# Refining an antibody Fv against a Natronococcus cupin

The target was a cupin from Natronococcus, possibly one domain of a larger protein. The site was an acidic patch of strands and adjoining loops, approached by an antibody Fv of 236 residues.

Target sequence: MTEPEPRVRRRNEIEYEPVDAADGLEKGVLIDESDGAPNFAIRRFVLEAGAEVPEHTNAVEHEQYVLEGEYTVGIGDEEREVEAGDSLLIPAGTVHWYRNEGEEPGAFLCAVPNGDDEIELLE

Starting Fv: VH: EVQLVESGGGVVQPGGSLRLSCAASGFTFSKYDMHWVRQAPGKGLEWVSVIISSGRFTYYADSVKGRFSISRDDSKNSLYLQMNSLRTEDTALYYCAKELIEKVGRTRRLTRAFDVWGQGTTVTVSS VL: QSVLTQPPSASGTPGQRVTISCSGSSSLSSSSYMNWYQQLPGTAPKLLIYSNNKRPSGVPDRFSGSKSGTSASLAISGLQSEDEADYYCAAPYTEYAVVFGGGTKLTVL

Predicted complex (target, then binder):
Amino acid sequence: MTEPEPRVRRRNEIEYEPVDAADGLEKGVLIDESDGAPNFAIRRFVLEAGAEVPEHTNAVEHEQYVLEGEYTVGIGDEEREVEAGDSLLIPAGTVHWYRNEGEEPGAFLCAVPNGDDEIELLE
Amino acid sequence: EVQLVESGGGVVQPGGSLRLSCAASGFTFSKYDMHWVRQAPGKGLEWVSVIISSGRFTYYADSVKGRFSISRDDSKNSLYLQMNSLRTEDTALYYCAKELIEKVGRTRRLTRAFDVWGQGTTVTVSS
Amino acid sequence: QSVLTQPPSASGTPGQRVTISCSGSSSLSSSSYMNWYQQLPGTAPKLLIYSNNKRPSGVPDRFSGSKSGTSASLAISGLQSEDEADYYCAAPYTEYAVVFGGGTKLTVL
Repeated sequence: MTEPEPRVRRRNEIEYEPVDAADGLEKGVLIDESDGAPNFAIRRFVLEAGAEVPEHTNAVEHEQYVLEGEYTVGIGDEEREVEAGDSLLIPAGTVHWYRNEGEEPGAFLCAVPNGDDEIELLE
Repeated sequence: EVQLVESGGGVVQPGGSLRLSCAASGFTFSKYDMHWVRQAPGKGLEWVSVIISSGRFTYYADSVKGRFSISRDDSKNSLYLQMNSLRTEDTALYYCAKELIEKVGRTRRLTRAFDVWGQGTTVTVSS
Repeated sequence: QSVLTQPPSASGTPGQRVTISCSGSSSLSSSSYMNWYQQLPGTAPKLLIYSNNKRPSGVPDRFSGSKSGTSASLAISGLQSEDEADYYCAAPYTEYAVVFGGGTKLTVL
């Protein structure tokens, strides 16, 4: 049995990368399997003002917590305005999208189980 | 009373351009997503484009993408459709339509129902 | 091929109940909302039913809608001569788009 070492990753060690499938979305992996986390990863996403993440699904569920800003999330057949302090569940296979229609960045934490978390865009 | 009035239609040759306008009254224009829908002679309805209430996001049917540009001017309560590189299959009656809001708190149903329509403006593309 | 399929025509006599079907293709989400429009000859479409079964203000309660999975139905009870029109179903298709059915011409005999 693997015993992962304790880990603190400092804020300045997080590298943010654009998400190719979206416009104005950046992803920072905070802690994941490469750090020895056996069950799930925590990521931080930044939604720039005017950002858009098109309709997609994921093979695994996502739990999210809104850190900053206000933005719109489409989840299934509903559109929800979310703000800092809100929590979201995106079940596996649920169609969802994001739009930041405001003038300020948004940000959220996203917890995801280890495994296949591929984005499947809808045609 | 709530009204949408389209204008700017006409007859053009293929490859030409037209700019349609839609004047809105009787409601707070800036709160609503606004759409263009067209109907070719003797044919059914075809969705063309939407501009979101914030004005930041626009979307198009594949058949017009890259040729048509939707815009809004909330200070004038007006919606526009710039149509470039027109083709004979763009011949239609063009309607301006207002999307209905069905909202409880901060949750909105994605119904995309159009509760107010204009009478349309005719675009004819022929040689 | 079409995302929404309607019969091209329907008919009835005054006082009858008529239904108009709308079948969604496999590309339509089974939880998508269905809307219905009435288009009288020479006029703009008018919203008749939204969100599967809701009537806007001013639409008589003899018009009703239902949806099960991707299949929807518009029912008109107590058919009247002024109901002679084209009827379209419509649904959201992507995060922003709307698709319409091909329309059903209702004739009142």

The structures and binding outcomes described here are computational predictions, and none was measured. HC and LC denote the binder's heavy and light chains, numbered sequentially along each; residues without either label belong to the target.

In the starting model, CDR-H3 ran along the target from Asp77 to Glu83, pairing backbone to backbone. CDR-H2 covered Gly50 to Glu52 and Arg99 to Glu101, while the light chain reached Pro54, Glu55 and Asp77. Each variant was built on the running best and compared with it.

## HC p.Ile52Gln + HC p.Arg106Asn

This pair was predicted to destabilize the complex severely. HC Ile52 in CDR-H2 had packed against Arg99, while HC Arg106 in CDR-H3 had hydrogen-bonded to the Glu81 backbone and formed salt bridges with Glu83 and Asp86. The variant could not be placed reliably, but losing both a nonpolar contact and a complementary charge was a plausible cause.

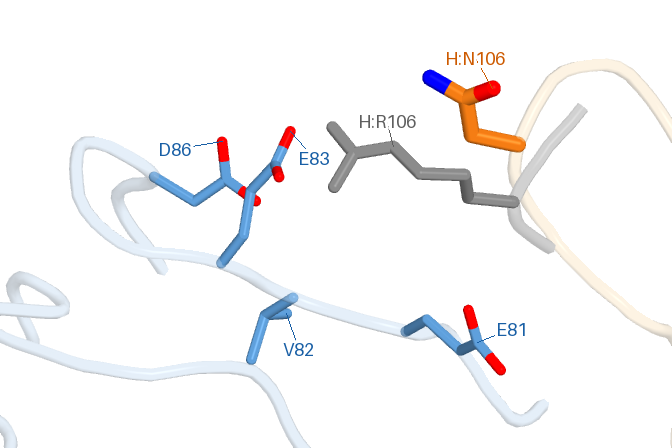
HC p.Arg106Asn near Glu81, Glu83 and Asp86, with the old side chain gray, the new one orange and target residues blue. Dashes in these pictures mark polar contacts in a single prediction; the text goes by what most predictions agree on, which may be fewer bonds.

## HC p.Arg56His + HC p.Arg108His

A large predicted destabilization followed these replacements. HC Arg56 in CDR-H2 had lain against Glu101 and bonded to its backbone, and HC Arg108 in CDR-H3 had made backbone and ionic contacts with Glu79. No dependable binding arrangement emerged. Histidine, shorter and mostly neutral, may have been a poor substitute beside these glutamates.

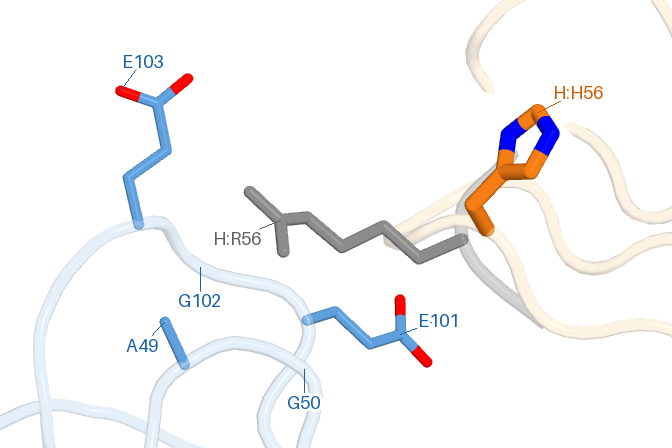
HC p.Arg56His near Glu101, Gly102 and Glu103, with the variant superimposed on the earlier design's pose.

## HC p.Tyr59Gly + LC p.Thr94Ile

The calculations predicted a less stable complex. HC Tyr59 in CDR-H2 had offered Glu52 both ring packing and a hydrogen bond, whereas LC Thr94 in CDR-L3 only grazed Glu55 and Glu123. The new geometry was uncertain; removal of the tyrosine side chain seemed the likelier cost.

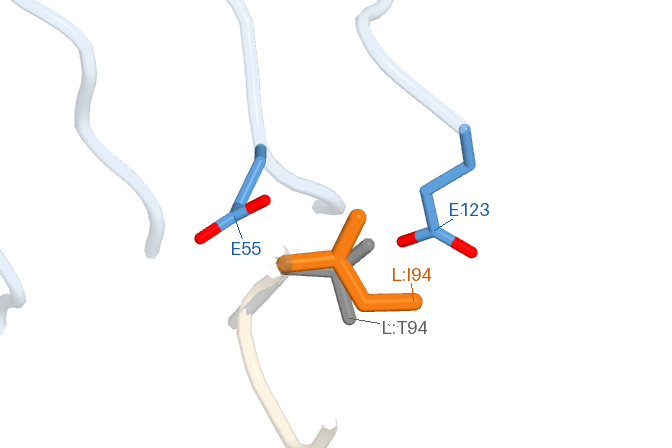
LC p.Thr94Ile beside Glu55 and Glu123.

## HC p.Tyr59Asp + HC p.Leu110Tyr

Together these were predicted to destabilize the complex greatly. HC Leu110 in CDR-H3 had paired with the Asp77 backbone and rested against Asp77, Glu78 and Glu79. The variant's position could not be established, but aspartate in place of HC Tyr59 might have repelled Glu52, and the new ring might have fitted the leucine's space poorly.

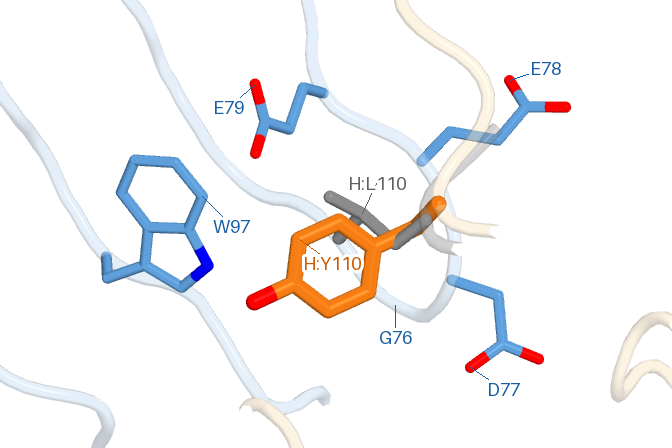
HC p.Leu110Tyr among Asp77, Glu78, Glu79 and Trp97.

## HC p.Leu110Phe + LC p.Tyr33Arg

Predicted stability fell sharply with this variant. HC Leu110 and LC Tyr33, in CDR-L1, had both packed on Asp77, so the replacements altered one patch from both chains. Arginine could in principle have paired with the aspartate, but no trustworthy model was obtained to show what either new side chain did.

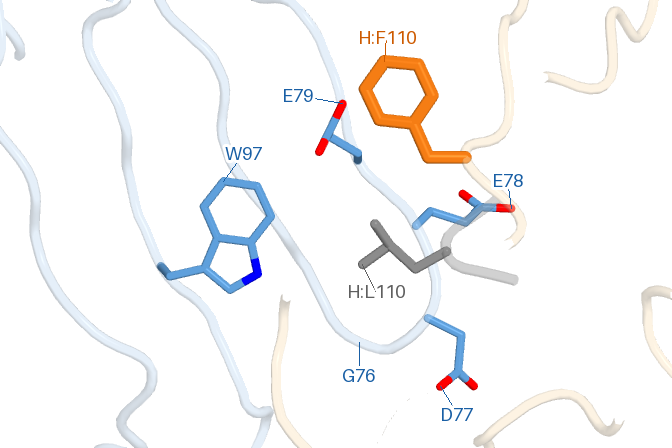
HC p.Leu110Phe near Asp77, Glu79 and Trp97, with the variant overlaid on the earlier design's pose.

## HC p.Phe57Leu + LC p.Glu95Tyr

This combination was predicted to destabilize the complex. HC Phe57 in CDR-H2 had spread across Gly50 to Glu52 and Arg99 to Glu101. LC Glu95 in CDR-L3 had touched Pro54 and Glu55, its charge close to those of Glu52 and Glu55. The new contacts were unresolved, but losing the broad ring may have outweighed any relief from repulsion.

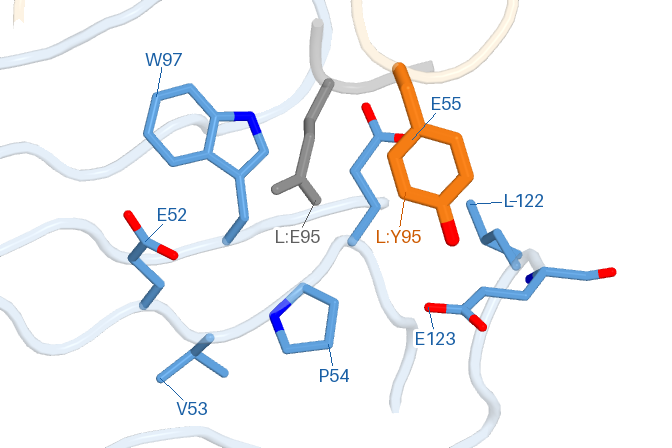
LC p.Glu95Tyr near Glu52, Pro54, Glu55 and Trp97.

## HC p.Arg106Lys + LC p.Thr94Ser

These conservative replacements were predicted to stabilize the complex, and both were carried forward. HC Lys106 kept the backbone pairing and packing with Glu81 and the salt bridge to Glu83, but lost the Asp86 bridge and the additional bond to the Glu81 backbone. LC Ser94 merely brushed Glu55. The contacts did not explain the gain.

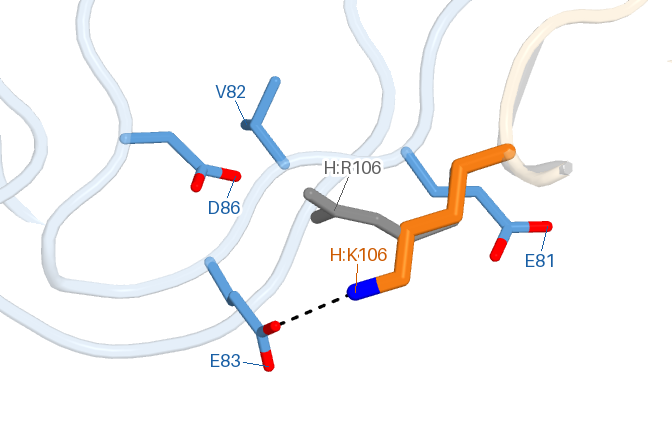
HC p.Arg106Lys alongside Glu81, Glu83 and Asp86.

## LC p.Glu95His + LC p.Val98Ala

A large predicted stabilization made this variant the running best. LC His95 hydrogen-bonded to Glu52 and Glu55, where the glutamate had faced like charges, and retained its backbone bond to Glu55 and packing on Glu55 and Trp97. Elsewhere, HC Arg56 gained a salt bridge to Glu103 and HC Leu110 reached Trp97. LC position 98 in CDR-L3 made no persistent target contact before or after. Exchanging repulsion for hydrogen bonds was the likeliest explanation, although an indirect contribution from the alanine remained possible.

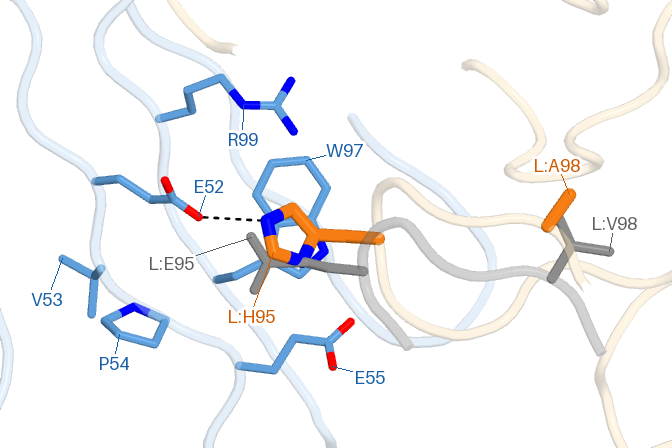
LC p.Glu95His + LC p.Val98Ala, with Glu52, Glu55, Trp97 and Arg99.

## HC p.Thr107Val + LC p.Ser94Thr

Predicted stability was essentially unchanged, and neither replacement was kept. HC Val107 in CDR-H3 packed on Glu78 and Arg80 as threonine had, suggesting that shape mattered more than the hydroxyl. LC position 94 still only skimmed Glu55. The Glu81 salt bridge of HC Lys103, the backbone pairing of HC Lys106 and the Trp97 contact of HC Leu110 disappeared without evident net cost.

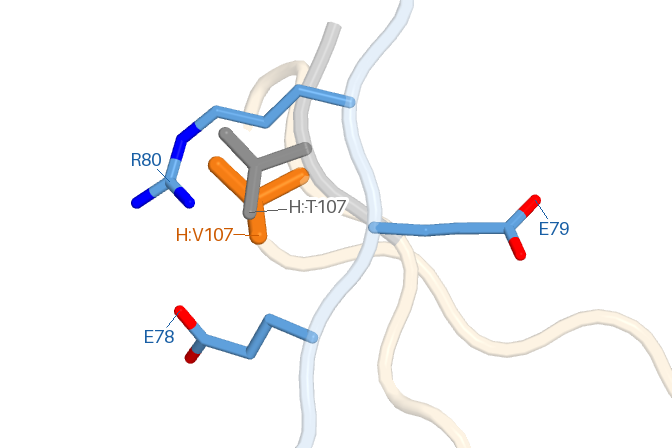
HC p.Thr107Val against Glu78, Glu79 and Arg80.

## HC p.Arg56Tyr + HC p.Tyr59Lys

The complex was predicted to be destabilized. HC Tyr56 still packed on Glu101 but lacked the arginine's bond to the Gly102 backbone and bridge to Glu103. HC Lys59 made no lasting contact, whereas tyrosine had bonded to Glu52 and Arg99. HC Arg108 also lost its Glu79 packing and approached the like-charged Arg99. New hydrogen bonds from LC Ser32 to Asp77 and LC Tyr96 to Arg99 apparently did not compensate.

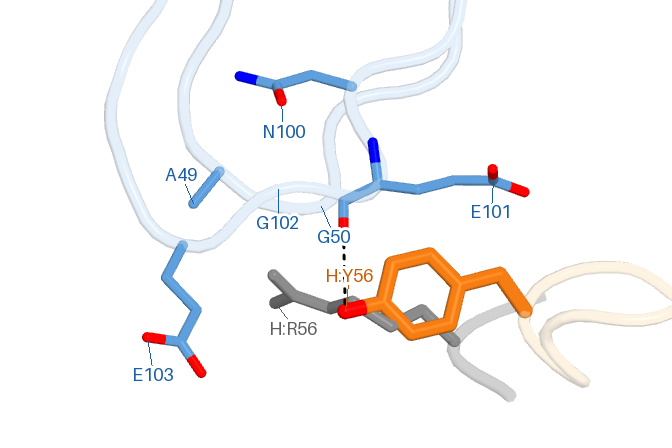
HC p.Arg56Tyr beside Glu101, Gly102 and Glu103.

## HC p.Ser54Asn + LC p.Tyr33Leu

Modelling indicated that this pair would destabilize the complex. HC Asn54 in CDR-H2 preserved the serine's hydrogen bond to Glu101 but not its packing, and nearby HC Phe57 lost contact with Ala51. LC Leu33 scarcely reached Asp77, on which the tyrosine had rested. Looser packing at both places probably contributed.

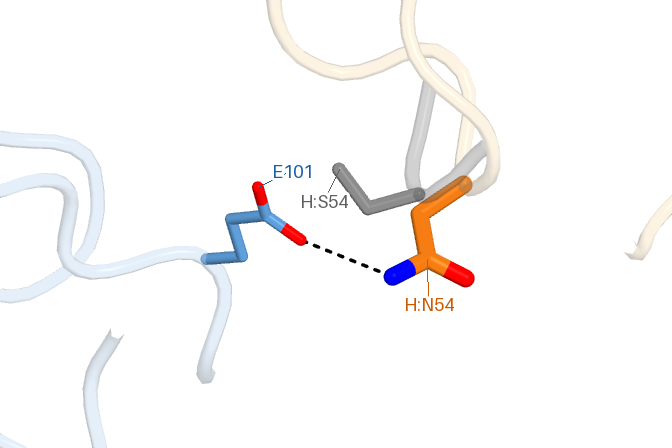
HC p.Ser54Asn next to Glu101.

## HC p.Leu110Tyr + LC p.Ser94Arg

These replacements lowered the predicted stability. HC Tyr110 retained the Asp77 backbone bond and Glu79 contact, but gave up packing on Asp77, Glu78 and Trp97, suggesting a poorer fit than leucine. LC Arg94 reached beyond the serine to bond with the Leu122 backbone and pack on Glu123. LC His95 gained a backbone bond to Arg99, but HC Arg112 brought a positive charge near that same residue.

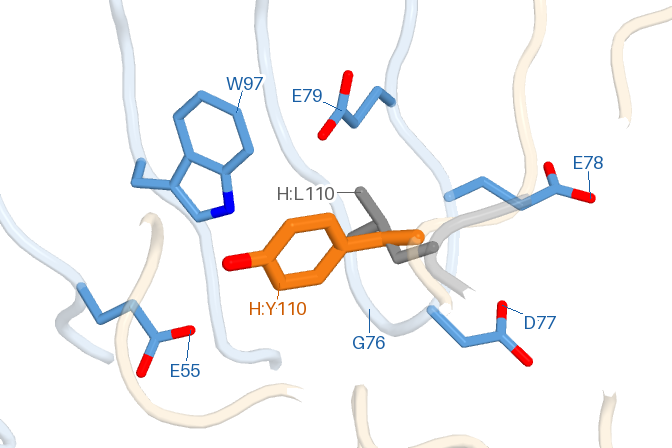
HC p.Leu110Tyr with Asp77, Glu78, Glu79 and Trp97.

## LC p.Tyr93Ile + LC p.His95Arg

This variant was predicted to stabilize the complex and became the running best. LC Arg95 replaced the histidine's side-chain hydrogen bonds with salt bridges to Glu52 and Glu123, keeping the Glu55 backbone bond and packing on Glu55 and Trp97. HC Tyr59 gained packing on Arg99. The bridges plausibly outweighed the new arginine's proximity to Arg99, although LC position 93 in CDR-L3, with no sustained target contact in either form, could have acted indirectly.

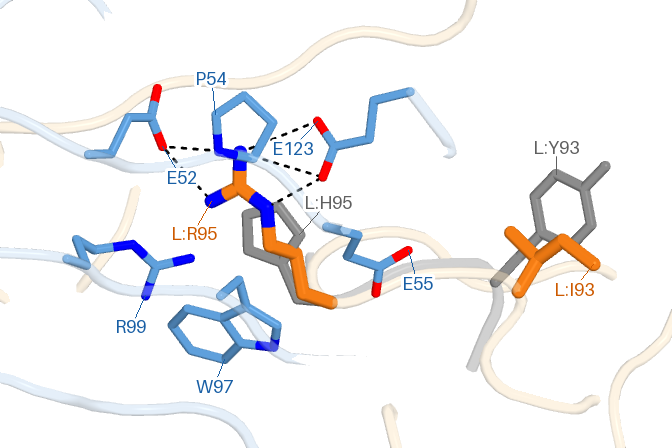
LC p.Tyr93Ile + LC p.His95Arg, with Glu52, Glu55, Trp97, Arg99 and Glu123.

## HC p.Leu110Gln + LC p.Arg95His

Destabilization was predicted for this pair. HC Gln110 kept the Asp77 pairing and added bonds to the Gly76 and Glu78 backbones, but lost the leucine's packing on Glu79 and Trp97. LC His95 bonded to Glu55 but lacked the bridges to Glu52 and Glu123. The Glu79 salt bridge passed from HC Arg108 to HC Arg112. Either the lost packing or the lost charge could have been responsible.

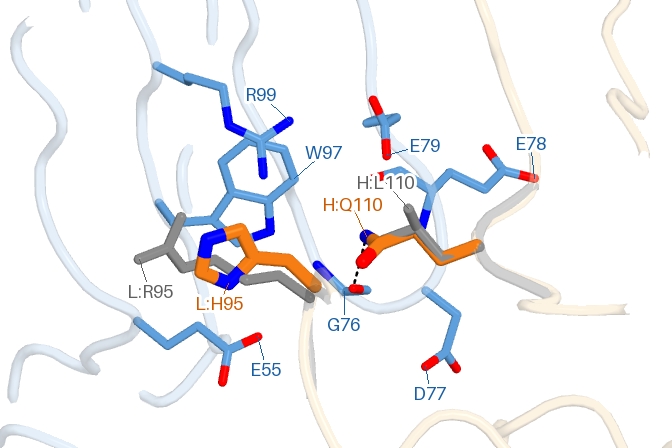
HC p.Leu110Gln + LC p.Arg95His, with Glu55, Gly76 to Glu79 and Trp97.

## HC p.Arg56Leu + HC p.Phe57Gln

The predicted complex was markedly destabilized. HC Leu56 lost the arginine's hold on Glu101 and Gly102, and the broad footprint of HC Phe57 shrank to glutamine packing and bonding with Glu52 alone. HC Ile52 left Arg99 and HC Tyr59 left Glu52. Although LC Tyr96 gained a bond to Arg99, CDR-H2 appeared largely to have disengaged.

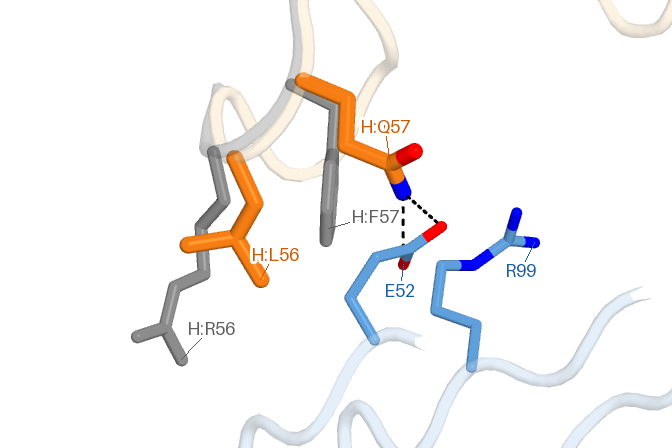
HC p.Arg56Leu + HC p.Phe57Gln near Glu52 and Arg99, with the old binder superimposed on the new pose.

## HC p.Ser54Asn + LC p.Tyr33Lys

Here the prediction was a less stable complex. LC Lys33 traded the tyrosine's packing on Asp77 for a salt bridge, while HC Asn54 bonded to the Glu101 backbone without the serine's packing. HC Arg56 also lost packing on Glu101, and HC Tyr59 on Arg99. Both variants carrying this asparagine loosened CDR-H2, hinting that it fitted poorly, though both also removed LC Tyr33.

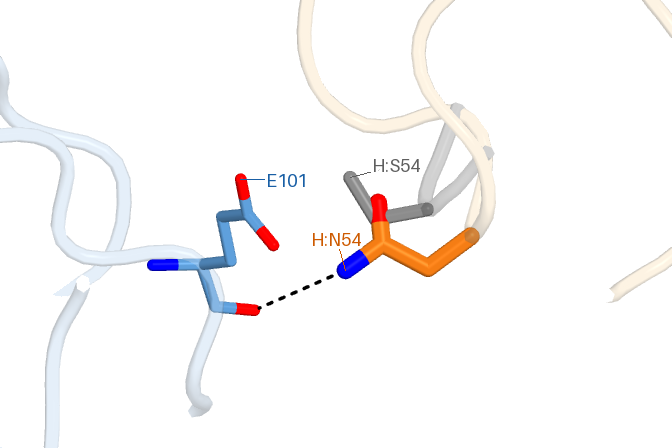
HC p.Ser54Asn beside Glu101.

## What this target wants from a binder

The best design carried HC p.Arg106Lys + LC p.Tyr93Ile + LC p.Thr94Ser + LC p.Glu95Arg + LC p.Val98Ala. Its interface was modelled with confidence, and its complex was predicted to be far more stable than the starting one.

Final Fv: VH: EVQLVESGGGVVQPGGSLRLSCAASGFTFSKYDMHWVRQAPGKGLEWVSVIISSGRFTYYADSVKGRFSISRDDSKNSLYLQMNSLRTEDTALYYCAKELIEKVGKTRRLTRAFDVWGQGTTVTVSS VL: QSVLTQPPSASGTPGQRVTISCSGSSSLSSSSYMNWYQQLPGTAPKLLIYSNNKRPSGVPDRFSGSKSGTSASLAISGLQSEDEADYYCAAPISRYAAVFGGGTKLTVL

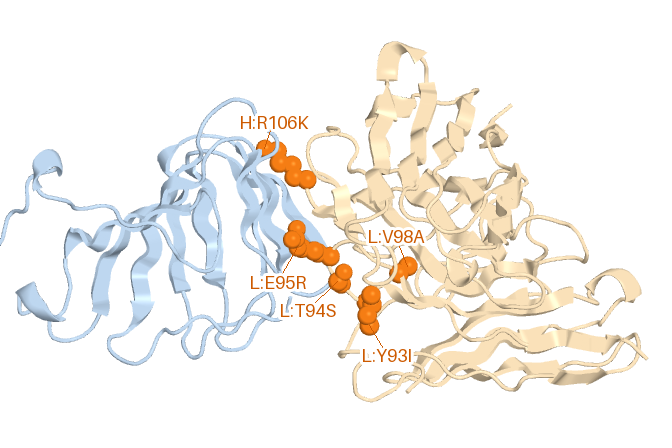
The final complex, with the target pale blue, the binder pale orange and side chains that differ from the start as orange spheres.

Because replacements came in pairs, preferences at single positions remained inferences. The predictions favored histidine or, apparently better, arginine at LC position 95, among Glu52, Glu55 and Glu123. Along CDR-H3 they favored backbone pairing with Asp77, Glu79 and Glu81, positive side chains at HC positions 106 and 108, a small branched residue at HC position 107 and leucine at HC position 110. In CDR-H2 they favored the broad ring of HC Phe57, flanked by nonpolar HC Ile52, small HC Ser54, long, basic HC Arg56 and hydrogen-bonding HC Tyr59. LC Tyr33 supplied packing on Asp77.

The predictions argued against acidic side chains facing Glu52 and Glu55, aromatic or polar substitutes for HC Leu110, and giving up the interface's existing rings. Even on this acidic surface, added positive charge was favored only where the surrounding packing was preserved.